The target was a bacterial protein containing a helix-turn-helix domain, and the sequence used may cover only part of the full protein. Its binding site combined a helical surface with a neighbouring strand, offering aromatic and small side chains bordered by charged ones.

Target sequence: MNERWLSVEEIADHLGVSRDTVYGWIATREMPAHRVGRLWKFQTSEVDDWVRRGRAADEGSGTIKEEPGRSKPARMSR

Starting design, an 81-residue minibinder: EPPLSRRQMRELLRLERRYLRAAKRRIDRMIDNGASDDDIMQLLIEFVKAFKAAAPELVGQRAKDRFWAGLMRIVREKKAQ

A model of the two together, with the target as the first chain:
């Protein structure tokens, strides 16, 4: 019901990046995209889920990780 | 993610060269025939998928990024003619 098909320009604007970045992410980072006729179209829900999995970000692993080179049997926090 | 051996790197570069040559022939034809940017980008995306599929253990993220840059260079050079 709430399915809106965004163009490359619209999804680029949604994410705050260029069109070229979007095409590159489709090709190299498996950004979800669909061909509809001769156009690329996007579902915001799919793209947002892909972003949440850290596939677009370069530093998503630095927030909770505290395990490098230490052994703390009690608990971990960072 | 793991670094490739010297032999693996040589194999990766040979594979990359082969795929870029095949891509150039098809990109040149598409541009000569007036294909849209979206059609061209679809072709490039398919080539990246084929490149990865040809050697999944050799083609990591850096290899895909490098291959994409090569494809984009081919497109830009052809359009500049």

The binder's second helix lay against target Tyr23, Ile26, Ala27 and Trp40, while its third covered the stretch from Tyr23 to Thr28. Every structure here was computed, and every outcome came from comparing predicted interfaces, not from measurement. Each variant was built on the best design so far, called the baseline.

## Variant 1: Q42I and W68T

Binder Gln42 rested against target Arg35, and binder Trp68 spread across target Tyr23, Gly24, Ala27 and Thr28. The variant, set against the baseline, was predicted to be a far weaker binder. No reliable pose emerged, so contacts could not explain the loss, though threonine offers much less surface than tryptophan.

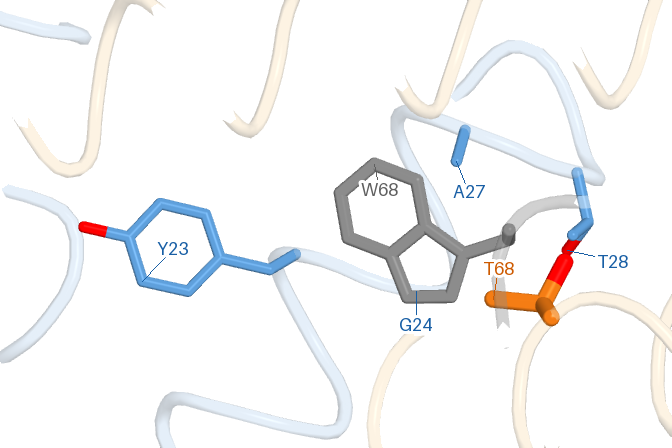
W68T beside target Tyr23, Gly24, Ala27 and Thr28, with the old side chain gray, the new one orange and target residues blue. These views use one predicted model apiece and draw its polar contacts as dashes; the text goes by what most predictions agree on, which may be fewer bonds.

## Variant 2: D39G and W68F

Binder Asp39 formed a salt bridge with target Arg35, while binder Trp68 covered the target helix. On this prediction, the swaps would make binding much weaker. The binder could not be placed with confidence, leaving the lost charge, glycine's flexibility and the smaller ring all as possible causes.

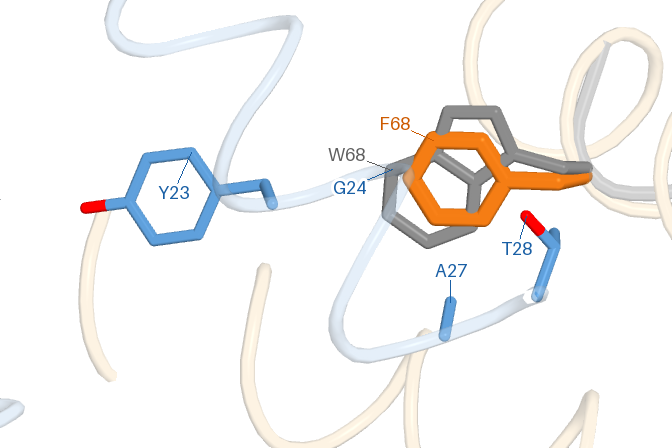
W68F, overlaid on the baseline pose, with target Tyr23, Gly24, Ala27 and Thr28.

## Variant 3: Q42L and W68Q

These swaps replaced binder Gln42, next to target Arg35, and binder Trp68, over target Gly24 and its neighbours. What followed was a steep decline in predicted binding. The pose was again uncertain; a flexible, polar glutamine may have been a poor substitute for a flat ring.

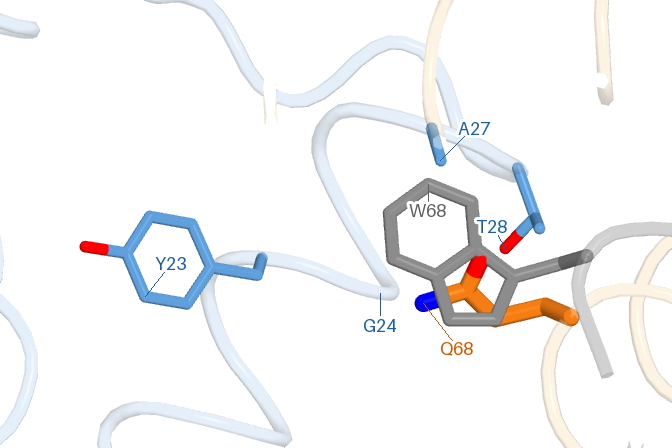
W68Q with target Tyr23, Gly24, Ala27 and Thr28.

## Variant 4: Q42L and W68N

Leucine again replaced the binder glutamine touching target Arg35, and asparagine now replaced the tryptophan lying on the target helix. Next to the baseline, this variant was predicted to bind worse.

Binder Leu42 met target Arg35 and Trp40, but binder Asn68 reached only target Thr28. Elsewhere, binder Asp37 paired with target Arg19, and binder Met72 touched target Asp20. Small residues such as glycine and alanine leave room for a broad ring against a helix, and uncovering that patch probably outweighed these gains.

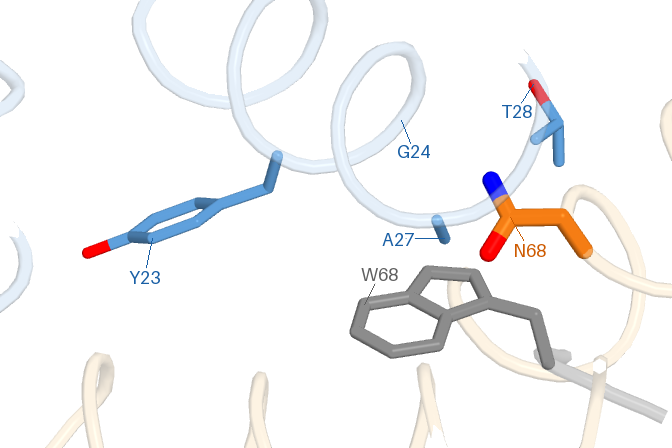
W68N with target Tyr23, Gly24, Ala27 and Thr28.

## Variant 5: M41G and A55G

Binder Met41 leaned on target Tyr23, whereas Ala55, in a binder loop, had no lasting target contact. The variant was predicted to be a stronger binder, and both swaps entered the baseline.

Binder Gly41 only grazed Tyr23, and Gly55 stayed off the interface. Binder Asp37 gained a salt bridge to target Arg19 and binder Met72 reached target Asp20, while binder Asp65 lost its hydrogen bond to target Thr28. Removing bulk may have let the helices settle differently, but neither swap was tested alone.

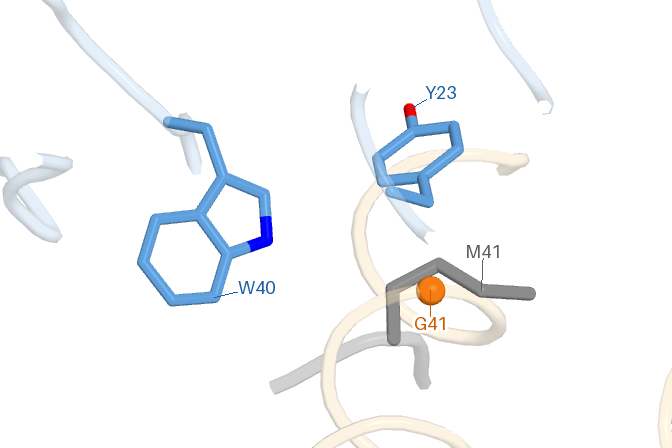
M41G with target Tyr23 and Trp40.

## Variant 6: D39L and K64Y

In the new baseline, binder Asp39 paired with target Arg38, and binder Lys64 lay against target Thr28, hydrogen-bonding to its backbone. The prediction was that these swaps would make binding far weaker.

Binder Leu39 scarcely reached Arg38, and Tyr64 touched Thr28 without the hydrogen bond. Binder Gln42 moved its hydrogen bond from target Arg35 to the Arg38 backbone, and binder Asp38 gained a salt bridge to target Arg19. The polar links lost at the swapped positions probably mattered more.

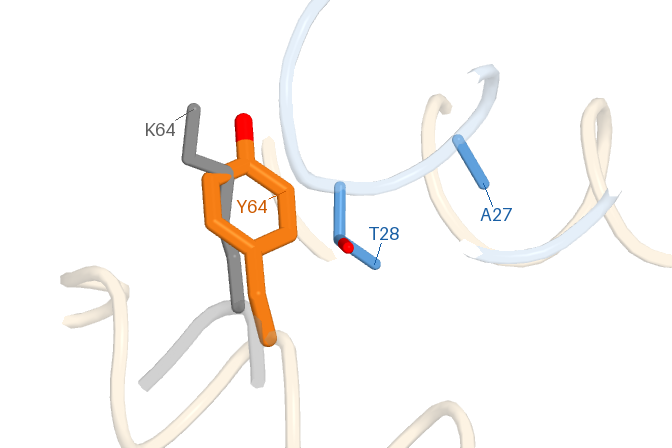
K64Y with target Ala27 and Thr28.

## Variant 7: Q42M and I45V

Binder Gln42 hydrogen-bonded to target Arg35 and lay against both it and Trp40; binder Ile45 nestled among target Ile26, Ala27 and Trp40. The swaps brought no real shift in predicted binding, and the baseline stood.

Binder Met42 kept only the Trp40 contact, while Val45 kept Ile26 and Ala27. Valine preserves isoleucine's branched, nonpolar shape, and methionine's packing on Trp40 may have offset what was lost.

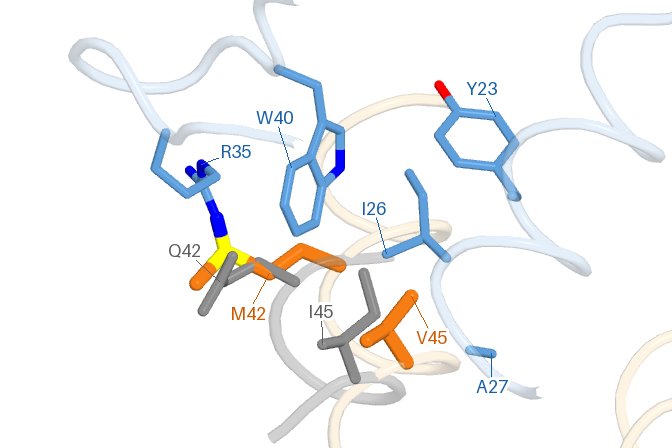
Q42M and I45V with target Tyr23, Ile26, Ala27, Arg35 and Trp40.

## Variant 8: Q42E and W68H

Binder Gln42 touched target Arg35 and Trp40, and binder Trp68 still spanned the target helix. Compared with the baseline, the variant was expected to bind worse.

The pose shifted. Binder Glu42 made a salt bridge with Arg35 but left Trp40, and binder His68 touched target Gly24 and Thr28 while losing Tyr23 and Ala27. The new charge pair apparently could not repay the missing nonpolar contact.

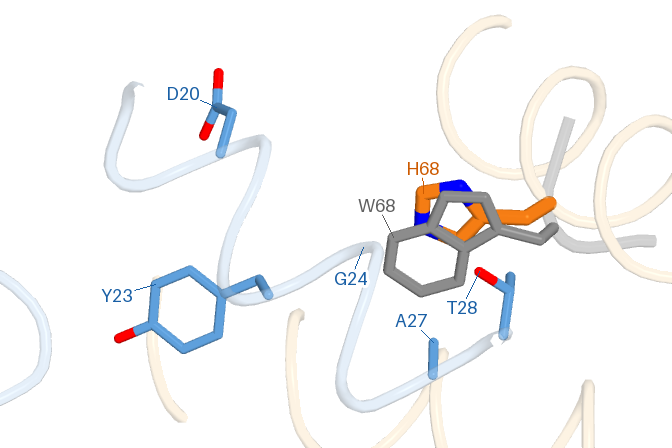
W68H with target Asp20, Tyr23, Gly24, Ala27 and Thr28.

## Variant 9: W68H and M72K

Binder Trp68 covered the patch around target Gly24, and binder Met72, a helical turn along, rested on target Asp20. Set against the baseline, this was a weaker predicted binder.

Binder His68 again reached only target Gly24 and Thr28. Binder Lys72 found no steady partner despite the nearby aspartate, a reminder that opposite charges need suitable geometry to pair. Reduced packing at either position could account for the result.

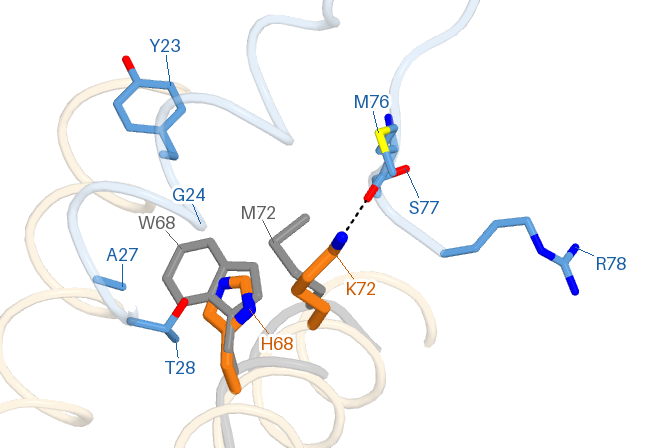
W68H and M72K with target Tyr23, Gly24, Ala27, Thr28 and Met76 through Arg78.

## Variant 10: Q42N and M72L

Binder Gln42 directed its hydrogen bond at target Arg35, while binder Met72 touched target Asp20. On this prediction, the swaps would make binding stronger, and both were carried forward.

The shorter binder Asn42 hydrogen-bonded to target Trp40 and the backbone of Arg38. Binder Leu72 stayed on Asp20, which gained a salt bridge from binder Arg76. Binder Asp38 also met target Leu39, while binder Trp68 left target Thr28. A better-placed amide and the new charge pair plausibly helped, though credit could not be divided between the swaps.

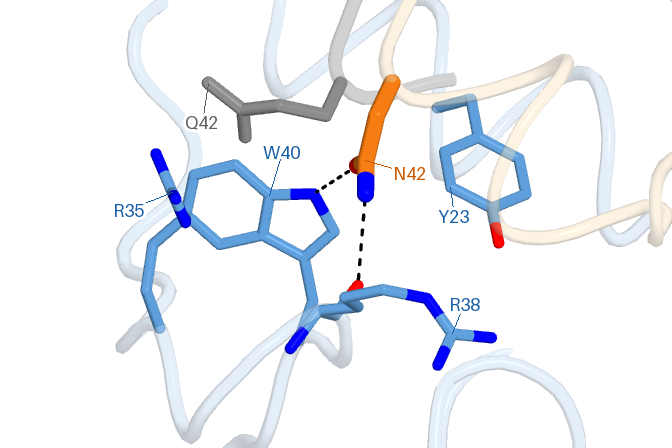
Q42N with target Tyr23, Arg35, Arg38 and Trp40.

## Variant 11: R62A and L72K

Binder Arg62 had no stable target contact, and binder Leu72 sat against target Asp20. Introducing the swaps gave a decline in modelled binding.

Binder Ala62 remained unengaged, Lys72 merely brushed Asp20, and the binder's Arg76 salt bridge disappeared, as did its contact with target Leu39. Added packing on target Tyr23 and Thr28 did not compensate. Together with variant 9, this suggested that position 72 preferred a nonpolar side chain.

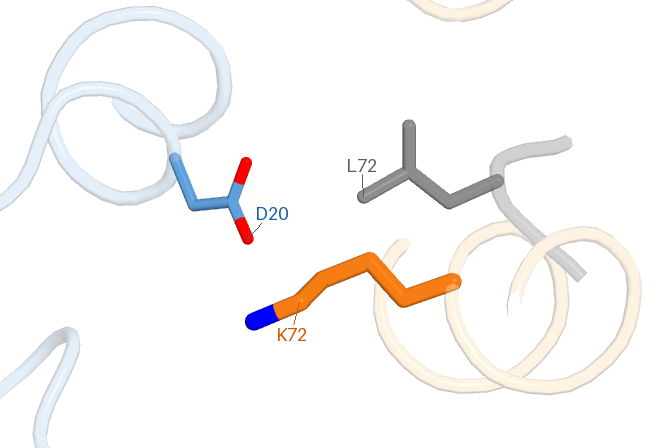
L72K with target Asp20.

## Variant 12: N42F and V48T

Binder Asn42 hydrogen-bonded to target Arg38 and Trp40, and binder Val48 touched target Ala27. Next to the baseline, the variant was predicted to bind far worse.

Binder Phe42 lay against target Arg35 and Trp40 without those bonds. Binder Thr48 still touched Ala27, but brought a hydroxyl to a nonpolar contact. Either change could have been costly, even though binder Lys64 regained its hydrogen bond to the target Thr28 backbone.

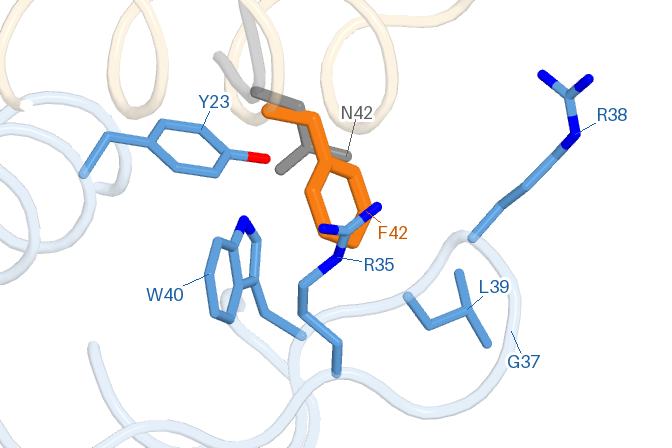
N42F with target Tyr23, Arg35 and Gly37 through Trp40.

## Variant 13: D39E and K64I

Binder Asp39 paired with target Arg38, and binder Lys64 rested on target Thr28. The variant was computed to be a much weaker binder than the baseline.

Both new side chains kept those contacts, so the local picture explained little. However, the pose shifted and binder Arg76 lost its salt bridge to target Asp20, suggesting that the cost arose across the wider interface.

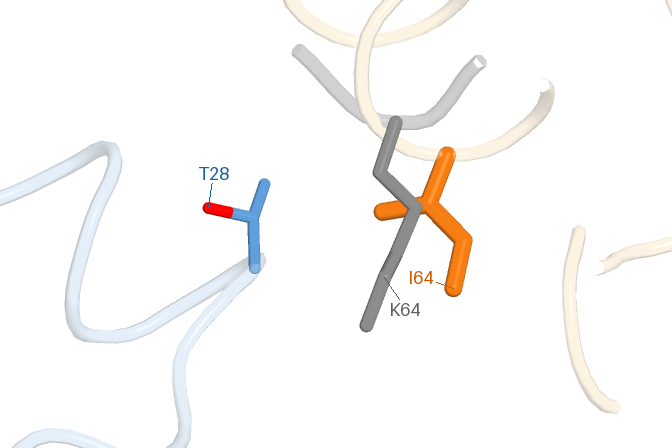
K64I with target Thr28.

## Variant 14: G41W and N42F

Binder Gly41 hardly reached target Tyr23, while binder Asn42 held its hydrogen bonds to target Arg38 and Trp40. By this prediction, the swaps would leave binding about the same, and neither was kept.

In a shifted pose, binder Trp41 contacted target Asp20, Tyr23 and Met76, and binder Phe42 again met target Arg35 and Trp40. Binder Asp38 lost its links to target Tyr23 and Leu39, and binder Leu72 left Asp20. The added aromatic surface, with renewed contacts at target Thr28, may have balanced the losses.

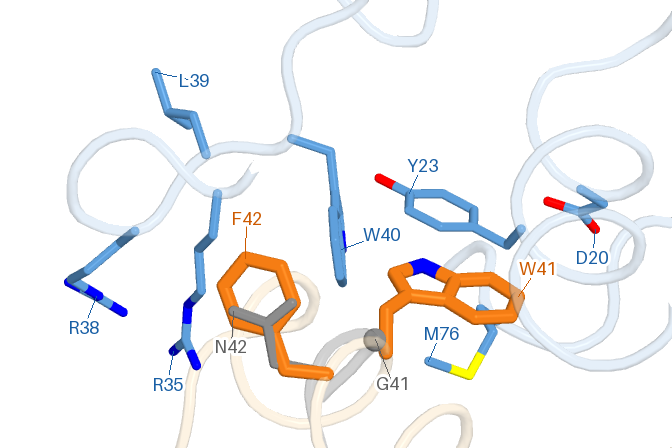
G41W and N42F with target Asp20, Tyr23, Arg35, Arg38, Leu39, Trp40 and Met76.

## Variant 15: R62L and W68M

Binder Arg62 lacked a steady target partner, and binder Trp68 covered target Tyr23, Gly24 and Ala27. The swaps produced a decline in expected binding.

Binder Leu62 just grazed target Glu59. Binder Met68 touched Tyr23, Gly24 and Thr28 but missed Ala27. Binder Asp65 regained its hydrogen bond to target Thr28, while the binder's Arg76 salt bridge broke. A flexible nonpolar chain probably could not reproduce tryptophan's rigid face.

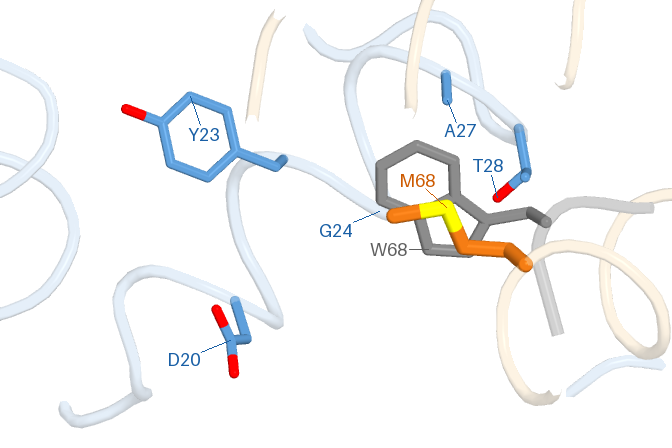
W68M with target Asp20, Tyr23, Gly24, Ala27 and Thr28.

## Variant 16: I45L and R62H

Binder Ile45 fitted against target Ile26, Ala27 and Trp40, while binder Arg62 made no consistent target contact. Beside the baseline, the variant was predicted to bind far worse.

Binder Leu45 kept those partners and added target Tyr23, His62 stayed unengaged, and the pose shifted. The contacts alone did not explain the drop. Since the variant with valine at 45 had held level, branching next to the backbone may have mattered, although His62 could not be ruled out.

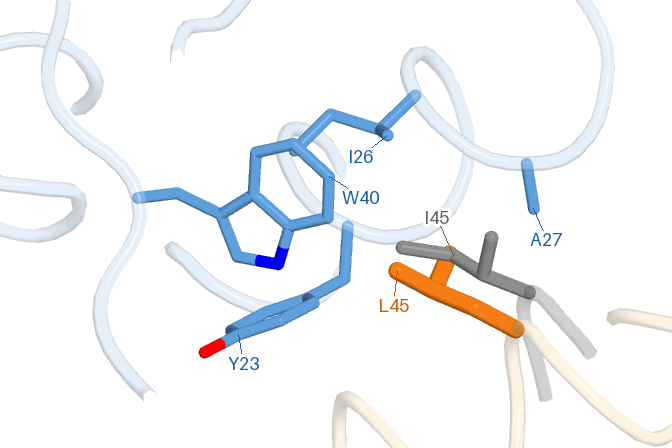
I45L with target Tyr23, Ile26, Ala27 and Trp40.

## What the predictions favored

The best design was variant 10, carrying M41G, Q42N, A55G and M72L. It had a confidently modelled interface and was predicted to bind far better than the starting design.

Final sequence: EPPLSRRQMRELLRLERRYLRAAKRRIDRMIDNGASDDDIGNLLIEFVKAFKAAGPELVGQRAKDRFWAGLLRIVREKKAQ

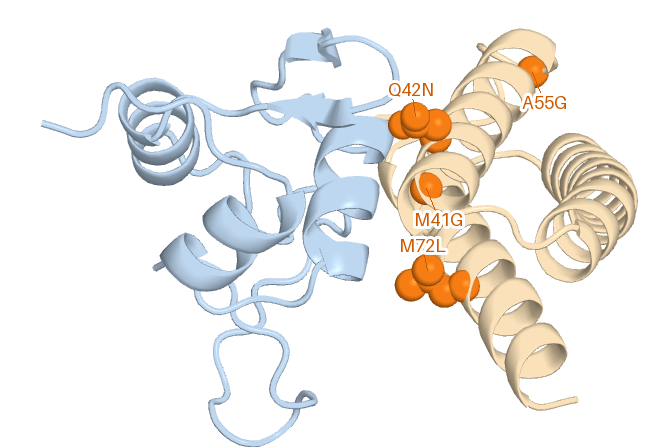
The final complex, with the target pale blue, the binder pale orange and side chains that differ from the start as orange spheres.

The predictions favored a nonpolar centre: tryptophan at binder position 68 over target Tyr23, Gly24 and Ala27, isoleucine or perhaps valine at 45 against target Ile26 and Ala27, and valine at 48. Position 41 accommodated glycine or, with Phe42 and a different pose, tryptophan.

Around that centre, they favored short polar side chains on the binder's second helix, with Asp38 bonding to target Tyr23, Asp39 pairing with target Arg38, and Asn42 bonding to target Trp40 and the Arg38 backbone. On the third helix, binder Gln61 and Lys64 held target Thr28, binder Asp65 paired with target Arg29 despite the like charge of target Asp58 nearby, and binder Leu72 and Arg76 engaged target Asp20.

Because swaps came in pairs, each single-position lesson remained an inference. With that caution, the predictions argued against replacing binder Trp68, changing Asp39 and Lys64 together, or placing lysine at 72, leucine at 45 or threonine at 48.